# Mutations in a nanobody designed against an Emiliania huxleyi protein

The target is a lipocalin/cytosolic fatty-acid binding domain-containing protein from Emiliania huxleyi.

Target sequence: MPSAVKDVEIAEGVVTHTYTLLKMIKVKQTLDPAATEPVEGSENGDRVLLLARWDADTCSLVFHKTFPDRQLVETMTNAVSEDGATMTVTLTTTSKGGQSVTTVDTFSRARDSKRWSSG

Starting nanobody, numbered sequentially: QVQLQESGGGLVQPGGSLRLSCAASGSISNIDIVGWYRQAPGKQREPVAISRYLGLGYYAEPVKGRFTISRDNAQNKVYLQMNSLKPEDTAVYYCWLYDYSSKSESWGQGTQVTVSS

Here is the predicted structure of the unmutated complex.
């Protein structure tokens, strides 16, 4: 994947996820994985409904995004390796027309860093 | 390696419009990321617009609401519609593609856009 950085912080059960792509796209999300209702936000001028959940079966943090004005749904699964050094990110985007695309990307970090870099 | 060639640059007055085109030498996959960068004299090359798969467009703040990126999968072309042009939009505009299968970037040669009264 092109140059990307993820900063992930967990405090008091809440996740703050900041994603930067190509030094241009910056998305910051503060979400409660225990929440059952989506939170309304904005991504680059588009209205978005956001839900986060922890998936215990895959040890993954899952973000679900709905872009109602574009009729798109995105699911991002963030799975950290057992040694904590690698994050595998699976992103699936689906349109109302039924077209779906999935990418799988790897991020890495220095020990205990909040910052994950693509590659 | 996909080869990219821009066209559609030129001289335009402030408030005018211009449509840039970018032709790719091979197929552009739905998972590939396409975009436009620009470089003004004496400045670093900067991103202007990118299109993620399925048509999500992301824009730099100075161009939001004025520029629109699009692509034509049947013709392997990428477009940048530039409206309400300002003198500060004057730059060489470069087409860019990230190819997920090869994990590599491709750059066009650039097309000059000049906005002047």

All structures and outcomes here reflect a model's predictions, not laboratory measurements.

1. The first variant combines Y to F at position 53, G to Y at 55 and Y to L at 58. Predicted binding is unchanged from the reference, initially the starting design. Binder L58 loses tyrosine's hydrogen bond to target E43, while binder Y55 gains a backbone hydrogen bond with target R70 and binder F53 stays against target L91 and V101. Gains and losses may cancel.

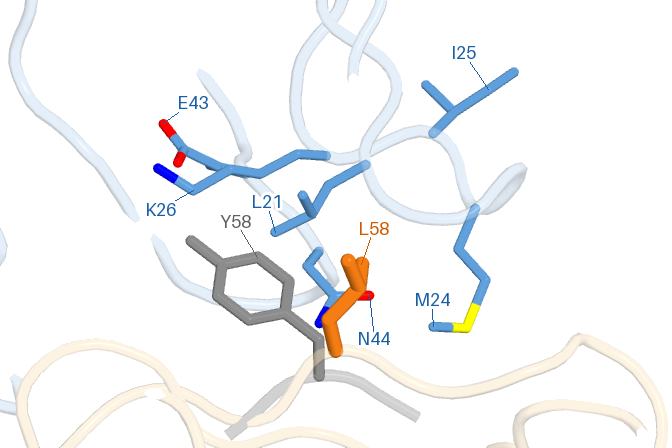
Y to L at position 58 near target M24, K26, E43 and N44, with the old side chain gray, the new one orange and target residues blue. Throughout, dashed lines are the polar contacts of just the one model drawn; a bond that most other predictions lack is treated as absent in the text.

2. With R to A at position 52, G to F at 57 and Y to T at 58, the variant ranks far worse. Its placement is uncertain, so new contacts cannot be read. Threonine may be too short to reach target E43, and phenylalanine may crowd the binder backbone near target N44.

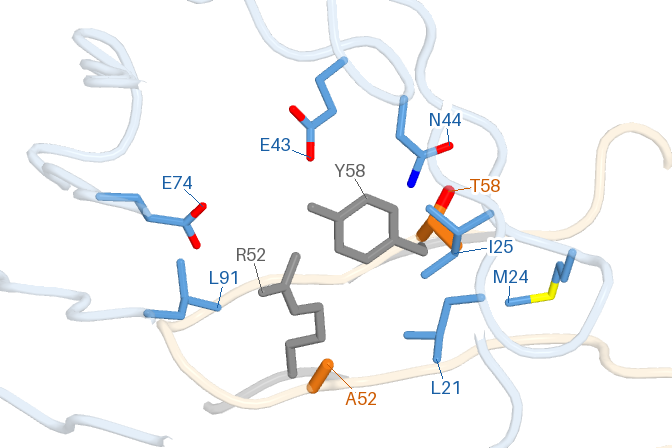
Y to T at position 58 and R to A at 52, overlaid on the reference pose, near target I25, E43 and E74.

3. Pairing I to V at position 31 with Y to R at 100 reduces predicted binding. The model finds no dependable arrangement. Both original residues touch the target strand around T103, and either mutation could disturb that fit.

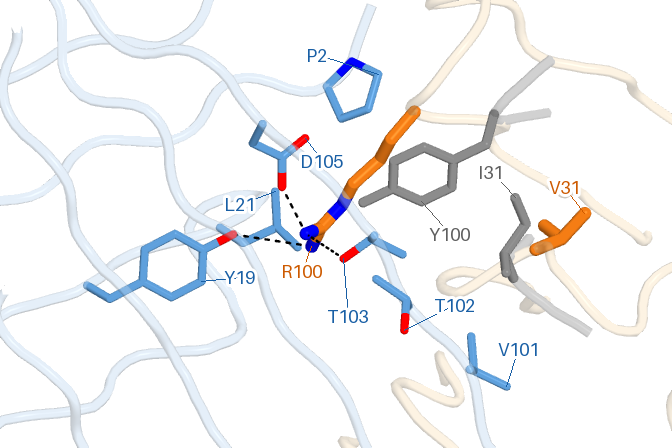
Y to R at position 100 and I to V at 31, near target V101, T103 and D105.

4. A variant carrying R to V at position 52, Y to H at 58 and Y to L at 98 scores below the reference. It replaces tyrosines that hydrogen-bond to target E43 and the target M1 backbone, but its docking is too uncertain to identify a cause.

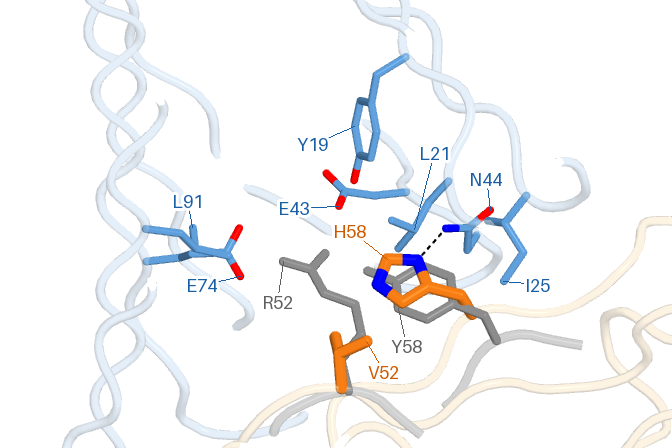
Y to H at position 58 and R to V at 52, near target I25, E43 and E74.

5. Together, I to T at position 33, Y to Q at 53 and Y to Q at 59 are predicted to be severely damaging. No reliable complex emerges. More polar side chains plausibly suit the surfaces at target P2, L91 and V101 poorly.

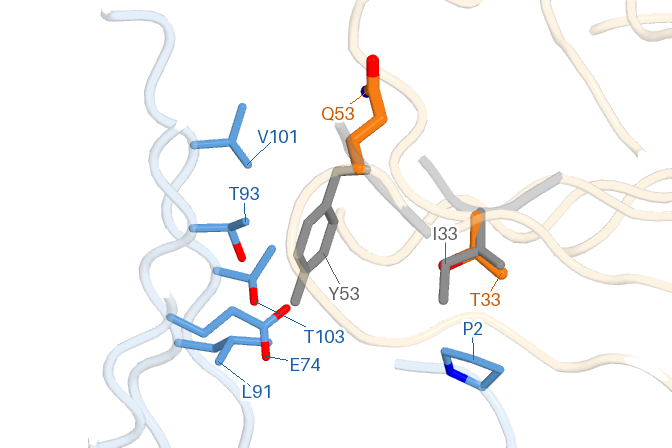
Y to Q at position 53 and I to T at 33, overlaid on the reference pose, near target P2, L91 and V101.

6. Y to G at position 98 is predicted to be tolerated. Glycine gives up the hydrogen bond to the target M1 backbone and the packing against target P2. New contacts, including binder I33 with target L21, may compensate.

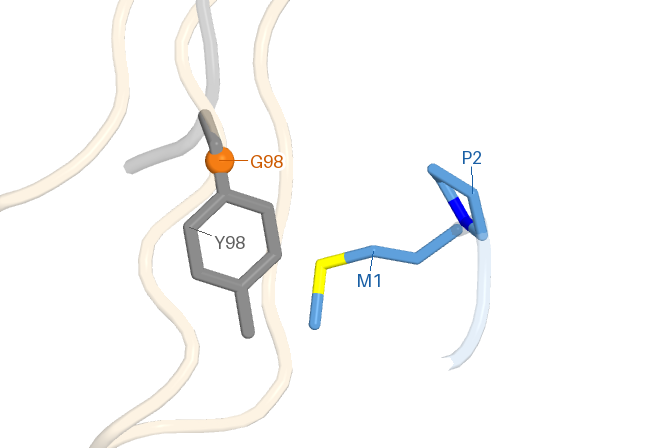
Y to G at position 98, beside target M1 and P2.

7. S to K at position 102 leaves predicted binding unchanged. Neither side chain makes lasting contact with the target, so the added charge apparently has no partner.

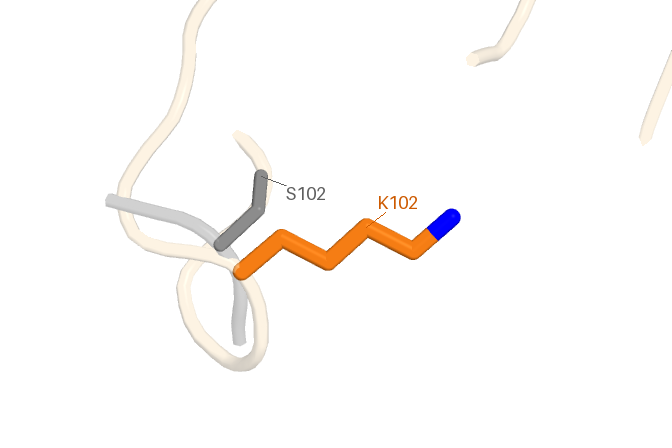
S to K at position 102, with no target residue close enough to draw.

8. I to K at position 31, in CDR1, improves predicted binding, and this variant becomes the reference. Like isoleucine, lysine lies against target V101 and T103, probably using its hydrocarbon stem. Binder Y100 leaves target M1 and gains a hydrogen bond to the target V104 backbone, so the benefit may be indirect.

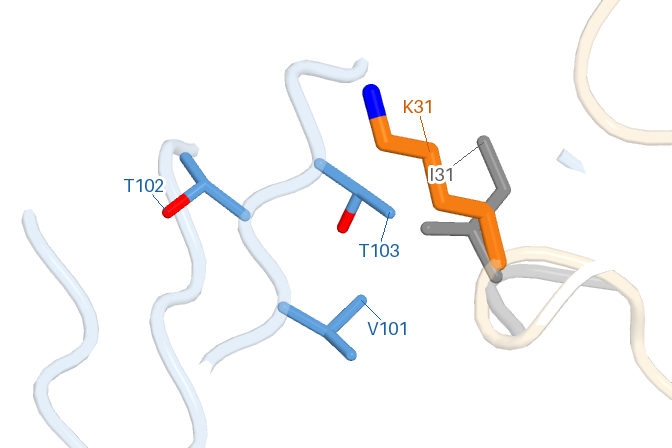
I to K at position 31, beside target V101, T102 and T103.

9. The combination of I to F at position 50 and Y to E at 100 ranks worse. Binder F50 keeps hydrophobic partners, exchanging target L21 for M24. Binder E100 loses the bond to target V104 and brings a negative charge near target D105, making it the likelier cause.

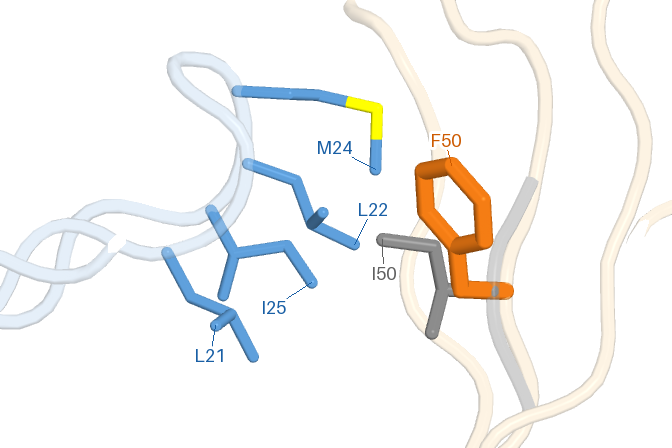
I to F at position 50, among target L21, L22, M24 and I25.

10. With I to F at position 33 and G to D at 57, the variant scores level with the reference. The larger binder F33 reaches target L21 as well as P2, and binder D57 forms a backbone hydrogen bond with target N44. These additions bring no evident advantage.

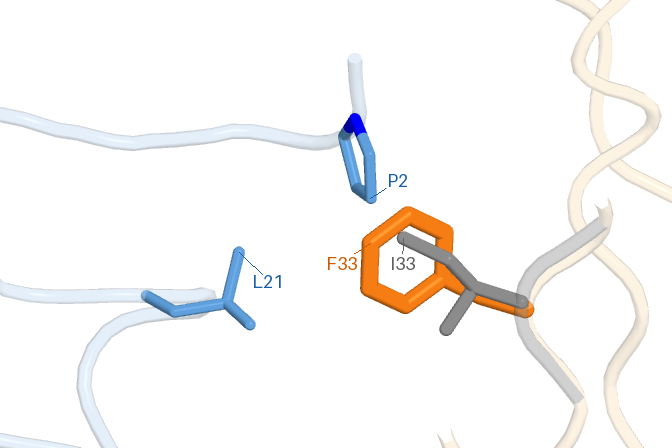
I to F at position 33, beside target P2 and L21.

11. Y to K at position 58 is predicted to be tolerated. Lysine replaces the hydrogen bond to target E43 with a salt bridge and still rests on target I25 and N44. Meanwhile, binder L54 loses target L72 and T94, which may offset any gain.

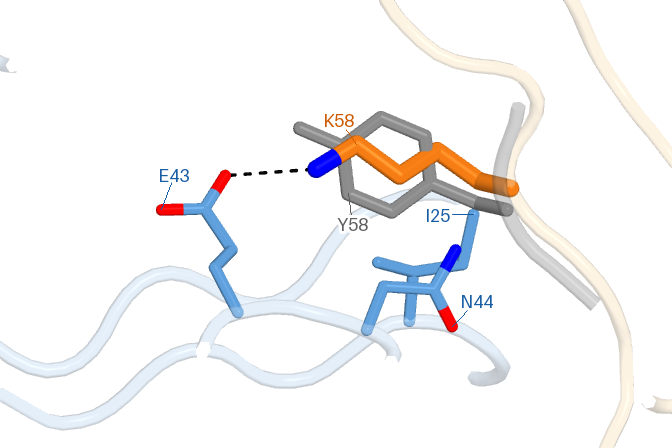
Y to K at position 58, beside target I25, E43 and N44.

12. Y to R at position 58 with Y to W at 98 scores above the reference and replaces it. Binder R58 forms a salt bridge with target E43 while retaining tyrosine's packing. Binder W98 covers target M1 and P2 with a larger ring, without the earlier hydrogen bond. Since lysine's bridge brings no gain, arginine's broad charged group or the tryptophan may matter, but neither is tested alone.

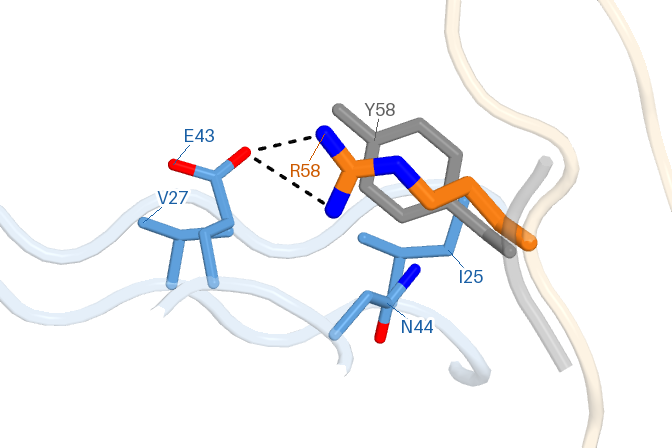
Y to R at position 58, near target I25, V27, E43 and N44.

13. Predicted binding is reduced by Y to F at position 100. The ring still meets target T103, but removing the hydroxyl eliminates the hydrogen bond to the target V104 backbone. The salt bridge from binder K103 to target D105 also disappears, suggesting that the hydroxyl helps position CDR3.

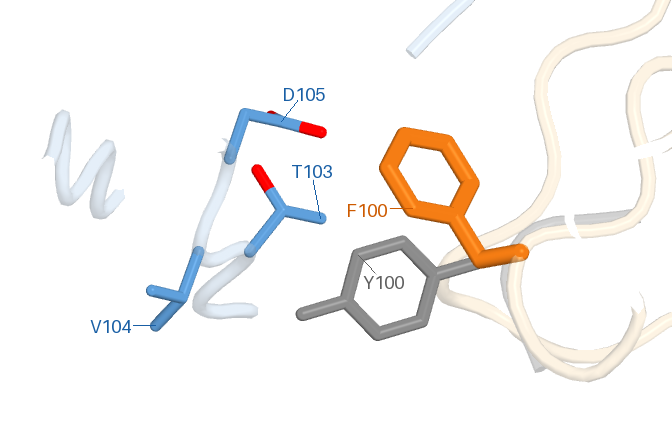
Y to F at position 100, beside target T103, V104 and D105.

14. Y to L at position 53 ranks about the same as the reference. Whereas tyrosine now only grazes the target, leucine settles against target L91, T93, V101 and T103, and binder R52 gains salt bridges to target E43 and E74. The contacts do not explain the lack of improvement.

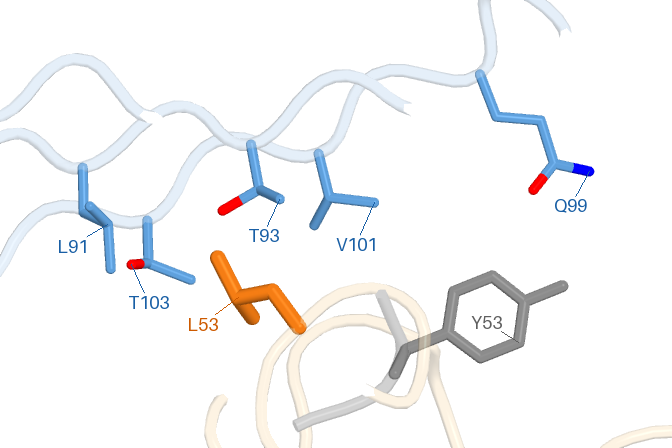
Y to L at position 53, among target L91, T93, V101 and T103.

15. R to K at position 52, Y to F at 53 and Y to F at 59, all in CDR2, are jointly predicted to be advantageous and are carried forward. Binder K52 pairs with target E74, replacing arginine's contact with target L91. Binder F53 fills the largely nonpolar patch of target L91, T93, V101 and T103, and binder F59 gains a backbone hydrogen bond with target N44. Leucine reaches the same patch without benefit, so the gain may depend on the combination.

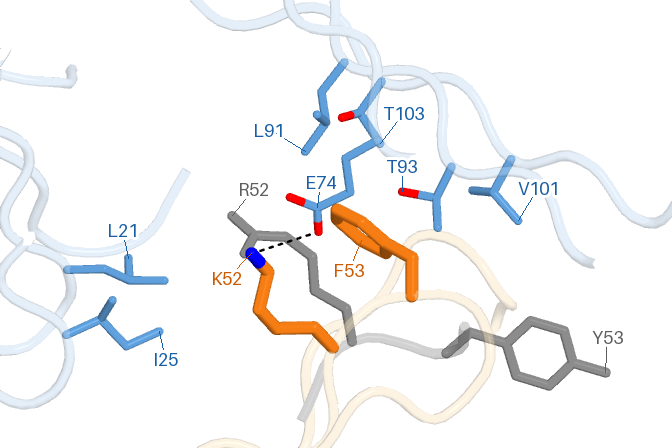
Y to F at position 53 and R to K at 52, near target E74, L91, T93 and V101.

16. Combining N to M at position 30, K to F at 31 and R to H at 58 sharply reduces predicted binding. Binder H58 loses arginine's salt bridges to target E43 and D46, and binder F31 loses lysine's hydrogen bond to the target T102 backbone. The bridge from binder K52 to target E74 also breaks. Added packing, including binder M30 against target Q99, seems unable to replace these polar links.

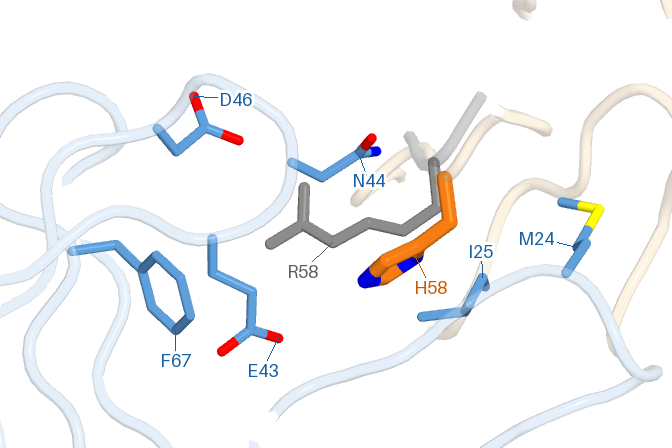
R to H at position 58, near target I25, E43, N44 and D46.

17. W to S at position 98 with Y to F at 100 scores far below the reference. Serine leaves target M1 and hardly reaches P2, while binder F100 moves from target T103 and V104 toward P2 and L21. Binder I33 and W96 also lose target P2. Phenylalanine at 100 alone is damaging in an earlier reference, and removing the tryptophan may compound that loss.

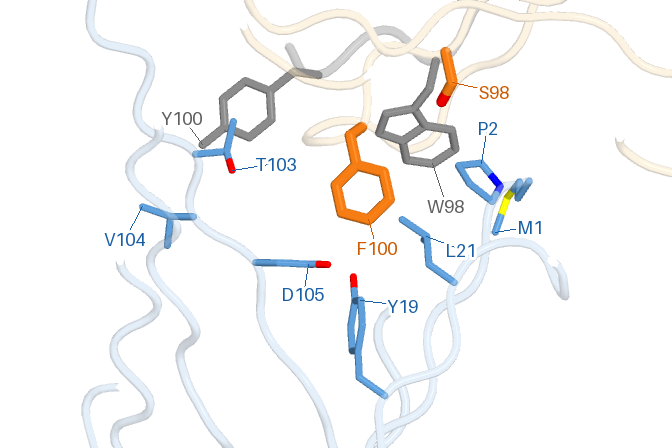
Y to F at position 100 and W to S at 98, near target M1, P2, L21 and V104.

The best design is variant 15, which ranks far better than the start and has a confidently predicted interface. It carries K31, K52, F53, R58, F59 and W98.

Final sequence: QVQLQESGGGLVQPGGSLRLSCAASGSISNKDIVGWYRQAPGKQREPVAISKFLGLGRFAEPVKGRFTISRDNAQNKVYLQMNSLKPEDTAVYYCWLWDYSSKSESWGQGTQVTVSS

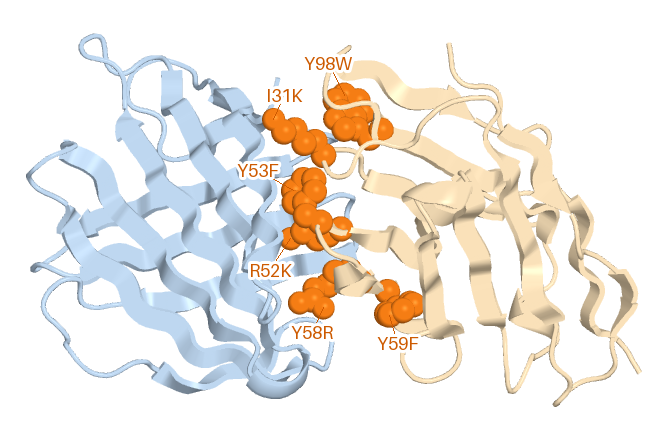
The final complex, with the target pale blue, the binder pale orange and side chains differing from the start as orange spheres.

The predictions favor a hydrophobic CDR2 surface bordered by positive charges. Binder F53, L54 and L56 cover the target surface around L72, L91, T93 and V101, while binder P47 and I50 meet target M24. Beside these, binder K52 pairs with target E74, and binder R58 with target E43 and D46. Binder I33, W96 and W98 gather around target P2, although position 98 tolerates glycine in the starting design.

The clearest single-residue preferences are lysine at binder position 31 and tyrosine at 100, which in the final model hydrogen-bond to the target backbone at T102 and V104. The predictions argue against removing that tyrosine's hydroxyl and, less directly because the mutations come in groups, against an acidic residue near target D105, glutamine at binder position 53, or threonine or histidine at 58. Extra contacts alone often leave predicted binding unchanged.